The target is amicyanin from Paracoccaceae: MISAKTLRPAIAAIALFAIGATGAWAQDKITVTSEKPVAAADVPADAVVVGIEKMKYLTPEVTIKAGETVYWVNGEVMPHNVAFKKGIVGEDAFRGEMMTKDQAYAITFNEAGSYDYFCTPHPFMRGKVIVE

The starting binder is a nanobody, numbered sequentially along its chain rather than by an antibody scheme: QVQLVESGGGLVQAGGSLRLSCAASGRTGNIEYGGWFRQAPGKEREFVAVVKLKDGRADYAHSVKGRFTISRDNAKNTVYLQMNSLKPEDTAVYYCAVFLRRSPSQYEMYWGQGTQVTVSS

Computed backbone of the complex, before any changes:
């Protein structure tokens, strides 16, 4: 049994980026629980989903509450990701892993705010997550 | 309608380097992006790198960033993957892909047949 991440630990663990745990302040605004994308079929049925098709984020502005997770689901053959410039989710830029067709990437937003994002190889693709 | 031929795979010791090439032929005029993917035994094919052919803008899977470099030579219709600091985890069949624009916002993807890269420890 791993009381892993809750209780504490892990403070020392913070840095293991591989765990995805937070500890750096730059990462406190979001949490990524899986560094690699997951299959779209594994996205929870009640998840907040932003589809990706035709070189666009299909819900370009989505509103959630702090602590909620957004799943991006790529429906096309072109790879896409979700990226944030410096200062949006932390001091450093954040670049999510690329999703291929029928993959999903999940980000949990921990703090109220407005989070503009883009696709790294396609910077004209833009979206926004509003966290209340 | 587009044919892709990969070359440059092989066996190399950990820490070594390989350079993969992917030559495109046929109706290449609408190719806007090139890319590399890989598939290890028992795993799904995964993204490695993508490059926009017009301007060279590229991006990479996190596991290869800093070690691999994608590039292109548009005069030769060829996309390259320079793989440095190779690790056993990089062992896979590497596939070239190109993305052709079929409409204002839709792309069609074509695959090469793949080239084996084996990194021994």
């Amino acid at each position: 049994m791993i009381s892993a991440k809750t209780l504490r630990p892990a403070i020392a663990a913070i840095a293991l980026f591989a765990i995805g745990a937070t500890g750096a302040w730059a990462q406190d605004k979001i949490t990524v629980t899986s560094e690699k994308p997951v299959a779209a079929a594994d996205v929870p049925a009640d998840a907040v989903v932003v589809g990706i098709e035709k070189m666009k984020y299909l819900t370009p502005e989505v509103t959630i509450k702090a602590g909620e997770t957004v799943y991006w689901v790529n429906g096309e053959v072109m790879p896409h990701n979700v990226a944030f410039k410096k200062g949006i989710v932390g001091e450093d830029a954040f670049r999510g892993e690329m999703m291929t067709k029928d993959q999903a990437y999940a980000i949990t937003f921990n703090e109220a705010g407005s989070y503009d994002y883009f696709c790294t190889p396609h910077p004209f693709m833009r979206g926004k997550v509003i966290v209340e | 309608q587009v044919q892709l031929v990969e070359s440059g795979g092989g066996l190399v010791q950990a820490g070594g380097s390989l350079r993969l090439s992917c030559a495109a032929s046929g109706r290449t005029g609408n190719i806007e992006y090139g890319g590399w993917f890989r598939q290890a035994p028992g795993k799904e094919r995964e993204f490695v790198a993508v490059v926009k052919l017009k301007d060279g803008r590229a991006d990479y899977a996190h596991s290869v960033k800093g070690r691999f470099t994608i590039s292109r030579d548009n005069a030769k219709n060829t996309v390259y993957l320079q793989m440095n600091s190779l690790k056993p985890e990089d062992t896979a069949v590497y596939y070239c892909a190109v993305f052709l624009r079929r409409s204002p916002s839709q792309y069609e993807m074509y695959w090469g047949q793949g080239t084996q890269v084996t990194v021994s420890s």

All structures and binding outcomes here are computed, and none comes from experiment.

## Mutant 1: R57Y

True or false: relative to the starting design, R57Y is predicted to favor binding.

Result: False; it is predicted to disfavor binding strongly. Arg57, in the binder's CDR2, rests against the target's Pro123, whereas the tyrosine mutant has no reliable modelled pose. Aromatic rings often pair well with proline, but this spot may need arginine's flexible reach or its charge. The starting design remains the incumbent, the best design so far.

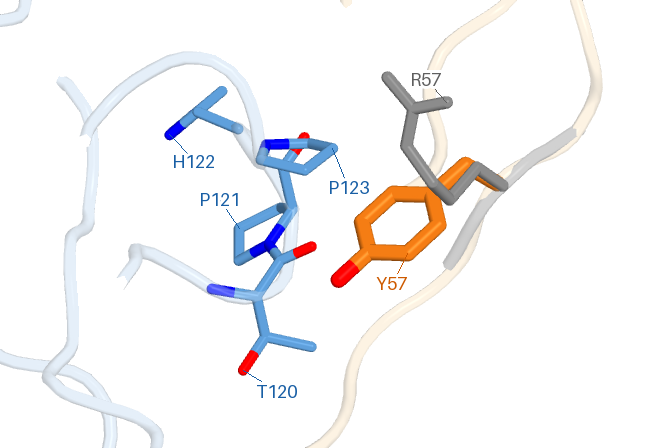
R57Y laid onto the earlier pose near target Pro121 and Pro123, with the old side chain gray, the new one orange and target residues blue. Dashes in these pictures mark polar contacts in a single prediction; the description keeps to bonds found in a majority of the models.

## Mutant 2: Y33F

Summarise the predicted binding consequence of Y33F.

Result: Reduced binding is predicted. Tyr33, in the binder's CDR1, lies against the target's Met78 and His122. Phenylalanine keeps the ring and drops only the hydroxyl, yet the complex can no longer be placed with confidence. The extra reach or polarity of that group may matter, although tyrosine shows no hydrogen bond to the target.

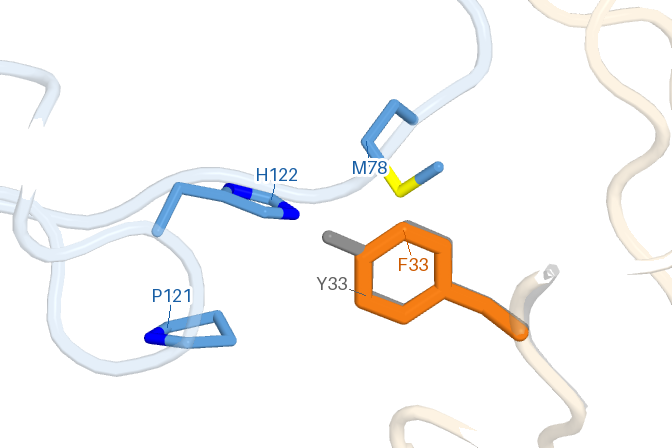
Y33F beside target Met78, Pro121 and His122.

## Mutant 3: D59V

Is D59V likely to make the binder stickier toward the target?

Result: No, it is predicted to be much less sticky. The binder's Asp59, in CDR2, forms a salt bridge with the target's Arg95 and touches Thr120. Valine has no charge to offer the arginine, which probably explains why no dependable pose emerges.

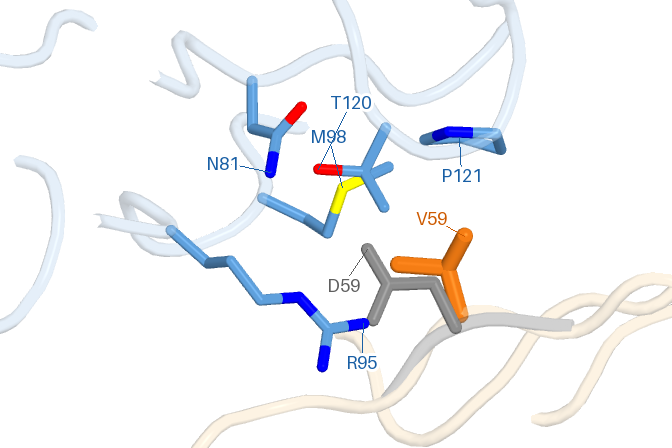
D59V overlaid on the earlier pose, near target Arg95 and Thr120.

## Mutant 4: D59Q

True or false: relative to the incumbent, D59Q is expected to favor binding.

Result: False; predicted binding falls sharply, and the docking is uncertain. Glutamine can form hydrogen bonds, but it is neutral and longer than aspartate. Polarity alone seems a poor substitute for the salt bridge to the target's Arg95.

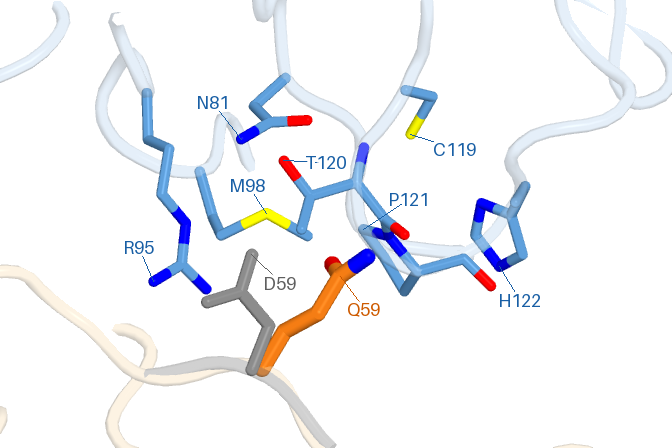
D59Q set onto the earlier pose among target Arg95, Thr120 and Pro121.

## Mutant 5: R57E

What is the computed effect of R57E on binding?

Result: Predicted binding is reduced. Glutamate reverses the charge and shortens the binder side chain that meets the target's Pro123, and the mutant lacks a trustworthy pose. Arg57 has no salt bridge to the target to lose, so its contacts leave the cause unclear.

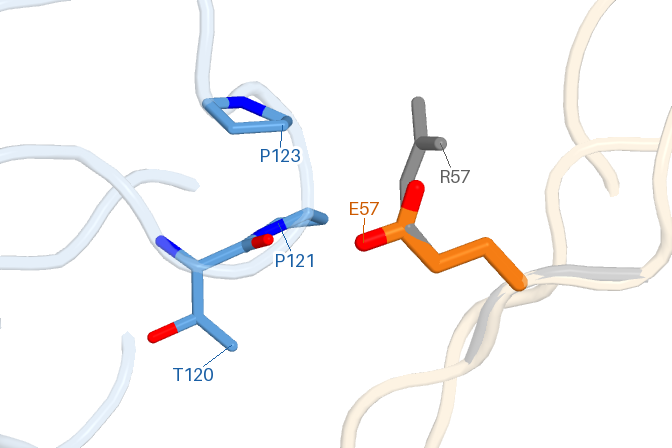
R57E placed on the earlier pose beside target Pro121 and Pro123.

## Mutant 6: Y107W

Is Y107W likely to make the binder stickier?

Result: No, it is expected to be less sticky. Tyr107, in the binder's CDR3, nestles against the target's Met55 and Met78, whose flexible, sulfur-bearing side chains suit an aromatic partner. Tryptophan is also aromatic, but yields no convincing pose. Its wider ring system may fit this space poorly.

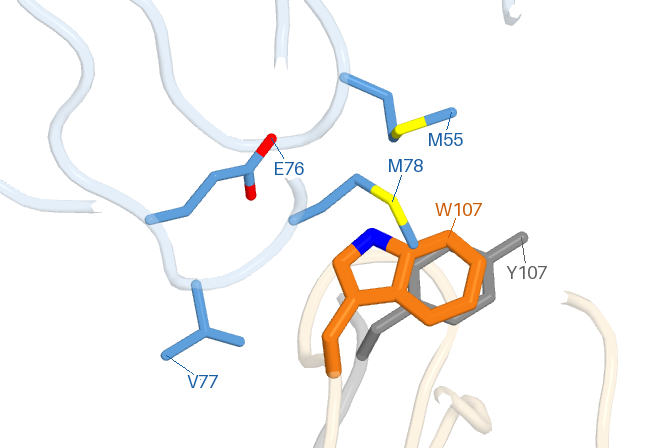
Y107W with target Met55, Val77 and Met78.

## Mutant 7: S105Y

True or false: S105Y is predicted to favor binding over the incumbent.

Result: True; computed binding improves. The binder's Ser105, in CDR3, touches the target's Lys54, and tyrosine keeps the same partner. A broad ring can cover more of lysine's hydrocarbon stem than serine can, which plausibly accounts for the gain. S105Y is carried forward into the new incumbent.

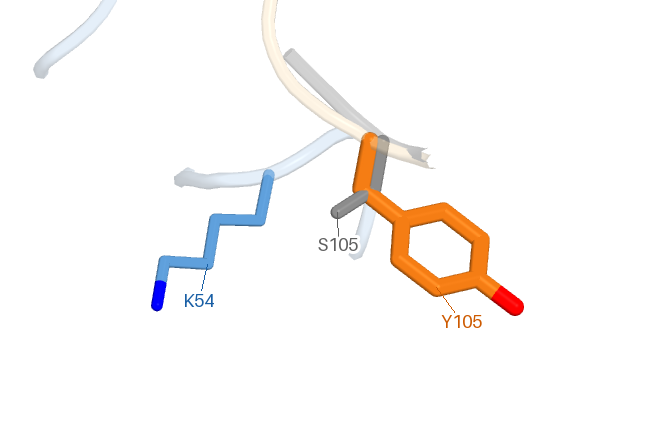
S105Y next to target Lys54.

## Mutant 8: D59L

Summarise the expected binding consequence of D59L.

Result: Greatly reduced binding is predicted. In the incumbent, the binder's Asp59 pairs with the target's Arg95 and lies against Thr120 and Pro121. Leucine has a similar branched shape but no charge, and the pose becomes unreliable. Nonpolar bulk apparently cannot replace the ion pair.

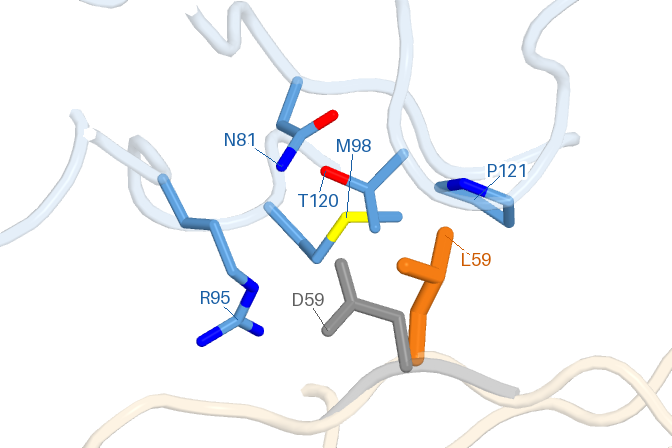
D59L superimposed on the earlier pose near target Arg95, Thr120 and Pro121.

## Mutant 9: Y33W

Is Y33W likely to make the binder stickier toward the target?

Result: Yes, it is predicted to be stickier. The binder's Trp33 keeps tyrosine's contacts with the target's Met78 and His122 and also reaches Pro121, while the binder's Val50 loses touch with that proline. The larger ring probably covers this patch more fully, and unlike phenylalanine it retains a polar group. Y33W joins S105Y in the incumbent.

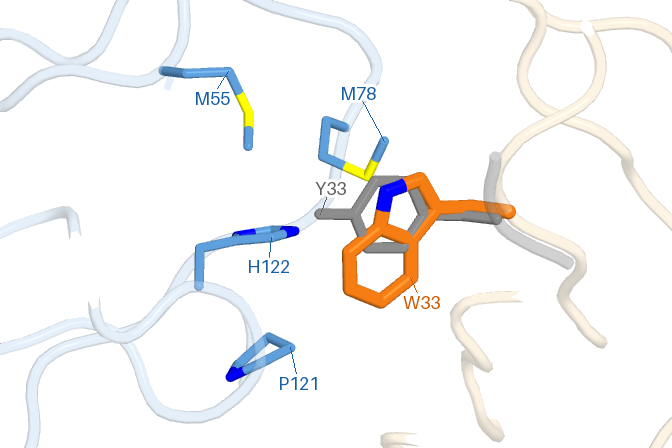
Y33W beside target Met78, Pro121 and His122.

## Mutant 10: V50A and D59L

True or false: together, V50A and D59L are expected to favor binding.

Result: False; the pair is predicted to disfavor binding heavily, with no credible pose. Alanine trims the binder's Val50, a CDR2 residue now without a stable target contact, while Leu59 forfeits the salt bridge to the target's Arg95. D59L alone was already very damaging in an earlier design, so little can be concluded about V50A.

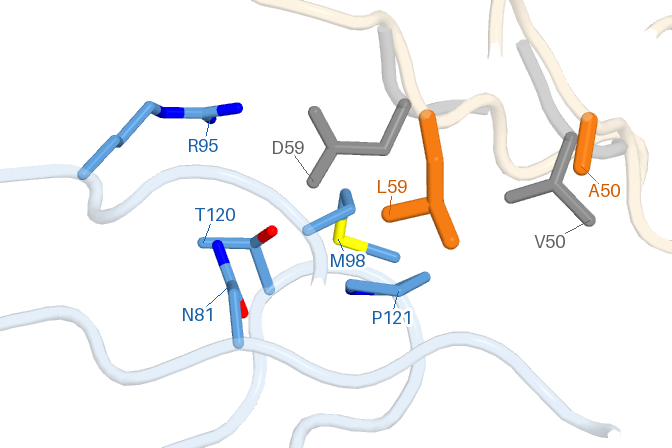
V50A and D59L laid onto the earlier pose, with target Arg95, Met98 and Pro121.

## Mutant 11: E108Y

What is the predicted binding consequence of E108Y?

Result: Computed binding is much reduced, and the mutant cannot be docked with confidence. The binder's Glu108, in CDR3, makes no lasting contact with the target, so contacts do not explain the loss. One possibility is that swapping an acid for a bulky ring disturbs the loop that presents its neighbors, Tyr107 and Met109.

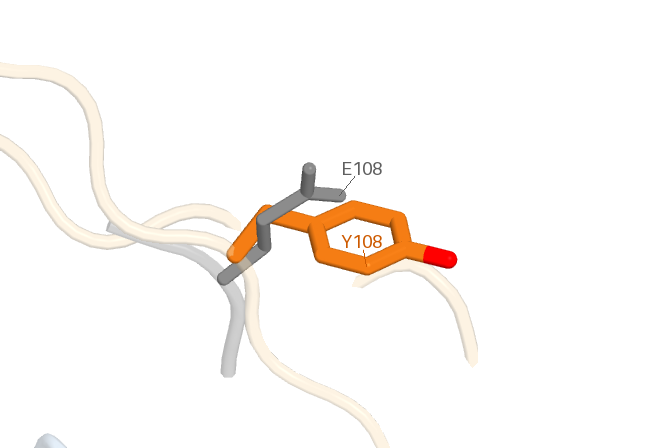
E108Y overlaid on the earlier pose, with no target residue close enough to be drawn.

## Mutant 12: R57Y

Is R57Y likely to make the incumbent, now carrying Trp33 and Tyr105, stickier?

Result: No, it is predicted to be far less sticky. The binder's Arg57 now leans on the target's Pro121 rather than Pro123, but tyrosine again leaves the pose unresolved. The same outcome in two backgrounds suggests that a rigid, neutral ring is ill suited here.

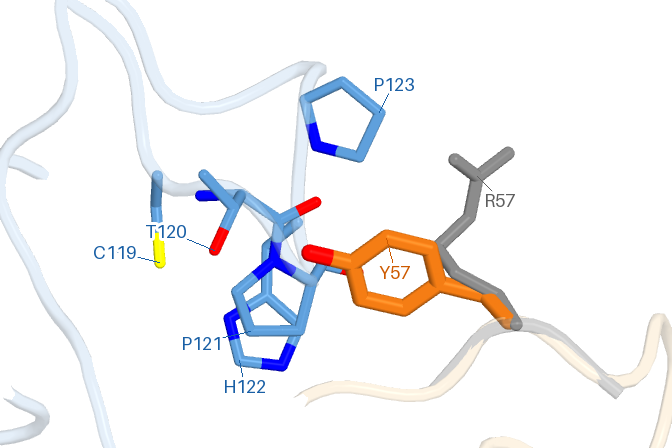
R57Y placed on the earlier pose by target Pro121, His122 and Pro123.

## Mutant 13: D59T

True or false: relative to the incumbent, D59T is predicted to favor binding.

Result: False; modelled binding drops steeply, and no reliable pose appears. Threonine is small and polar, yet cannot form the salt bridge with the target's Arg95. Valine, glutamine, leucine and threonine differ in size and polarity but are all neutral, which points to negative charge as the need at binder position 59.

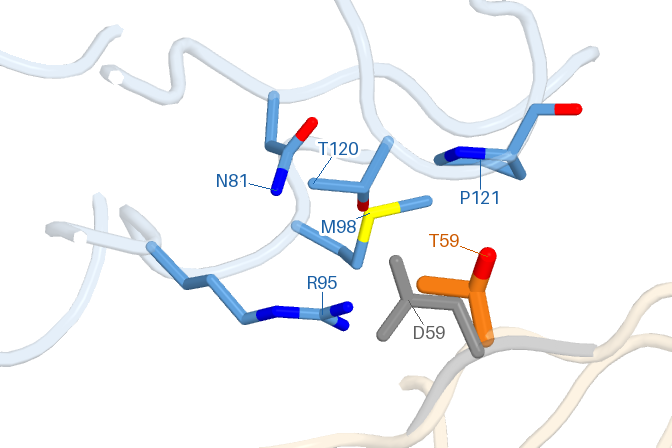
D59T set onto the earlier pose near target Arg95, Thr120 and Pro121.

## Mutant 14: W33Q and Y105Q

Summarise the predicted binding consequence of combining W33Q and Y105Q.

Result: Greatly reduced binding is predicted, with the pose in doubt. The binder gives up two rings at once: Trp33, against the target's Met78, Pro121 and His122, and Tyr105, against Lys54. Flexible, polar glutamine probably offers less packing surface, but the loss cannot be divided between the two mutations.

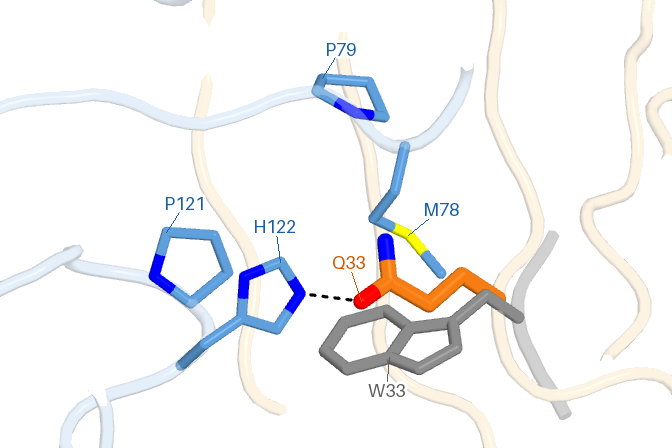
W33Q with target Met78, Pro121 and His122.

## Mutant 15: V50L and M109A

Are V50L and M109A together likely to make the binder stickier?

Result: Yes, it is predicted to be much stickier. Where the binder's Val50 has no consistent target contact, the longer Leu50 reaches the target's Pro79 and Pro121. In CDR3, Ala109 keeps the contact with target Val77 that methionine makes.

The binder's framework contacts change too. Phe37 now meets the target's Pro79, and the backbone of Arg45 hydrogen-bonds to Gln103, while His62 loses its contact with Gly96 and a side-chain hydrogen bond to Glu97. Leucine may fill a nonpolar gap while alanine lets the surfaces settle closer, but neither mutation is tested alone. Both are carried forward.

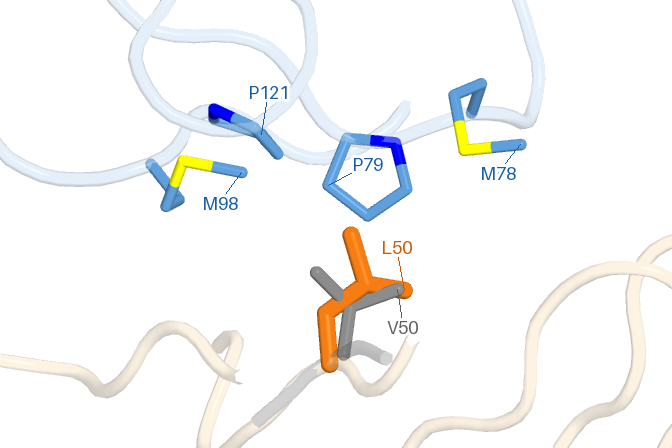
V50L near target Pro79, Met98 and Pro121.

## Mutant 16: W33V

True or false: W33V is expected to favor binding over the incumbent.

Result: False; it is predicted to disfavor binding. The binder's Val33 still touches the target's Met78 but loses Pro121 and His122, presumably because it is too short. Elsewhere, binder Lys52 gains a hydrogen bond to the backbone of target Pro121, and binder Asp59 contacts target Met98. These gains apparently do not make up for the ring, and the incumbent stays.

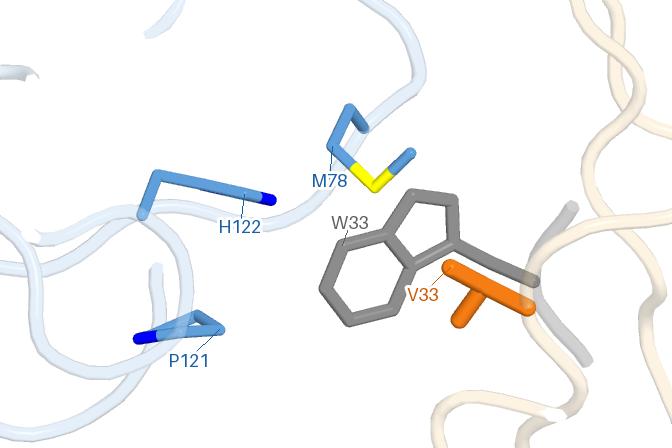
W33V beside target Met78, Pro121 and His122.

## The best design and what amicyanin favors

Mutant 15 is the best overall, carrying Y33W, V50L, S105Y and M109A. Its modelled interface is confident, and its predicted binding is far better than that of the starting design.

Its sequence is: QVQLVESGGGLVQAGGSLRLSCAASGRTGNIEWGGWFRQAPGKEREFVALVKLKDGRADYAHSVKGRFTISRDNAKNTVYLQMNSLKPEDTAVYYCAVFLRRSPYQYEAYWGQGTQVTVSS

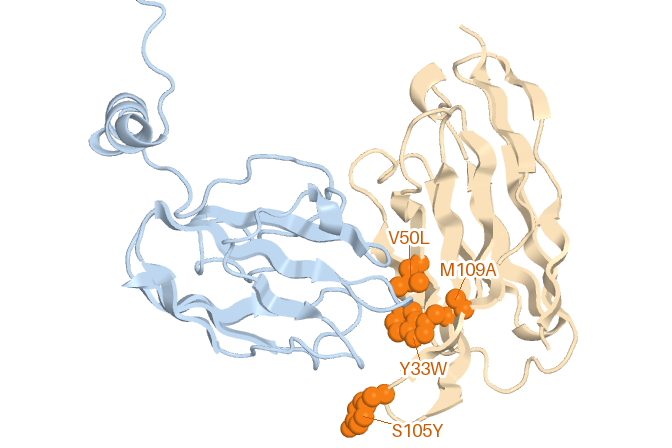
The whole final complex, with the target pale blue, the binder pale orange and the side chains that differ from the start as orange spheres.

The predictions favor broad, largely nonpolar coverage of the target's Met55, Val77, Met78, Pro79, Pro121 and His122. On the binder, that means tryptophan at 33, tyrosine at 107, and leucine at 50 together with alanine at 109. Binder Phe37, Phe47 and Phe99 also lie against Pro79, though none is tested by mutation. Nearby, the target's Lys54 appears to prefer tyrosine to serine at binder position 105.

Among polar contacts, the predictions favor keeping binder Asp59 opposite the target's Arg95, along with binder Arg57, which in the final model hydrogen-bonds to the backbone of Pro121. The binder's framework adds untested links, with Glu46 forming a salt bridge to target Lys36 and His62 hydrogen-bonding to Arg95 and Glu97.

In the binder, the predictions argue against a neutral residue at 59, tyrosine or glutamate at 57, a smaller side chain at 33, tryptophan at 107, and tyrosine in place of Glu108, even though that residue makes no steady contact with the target.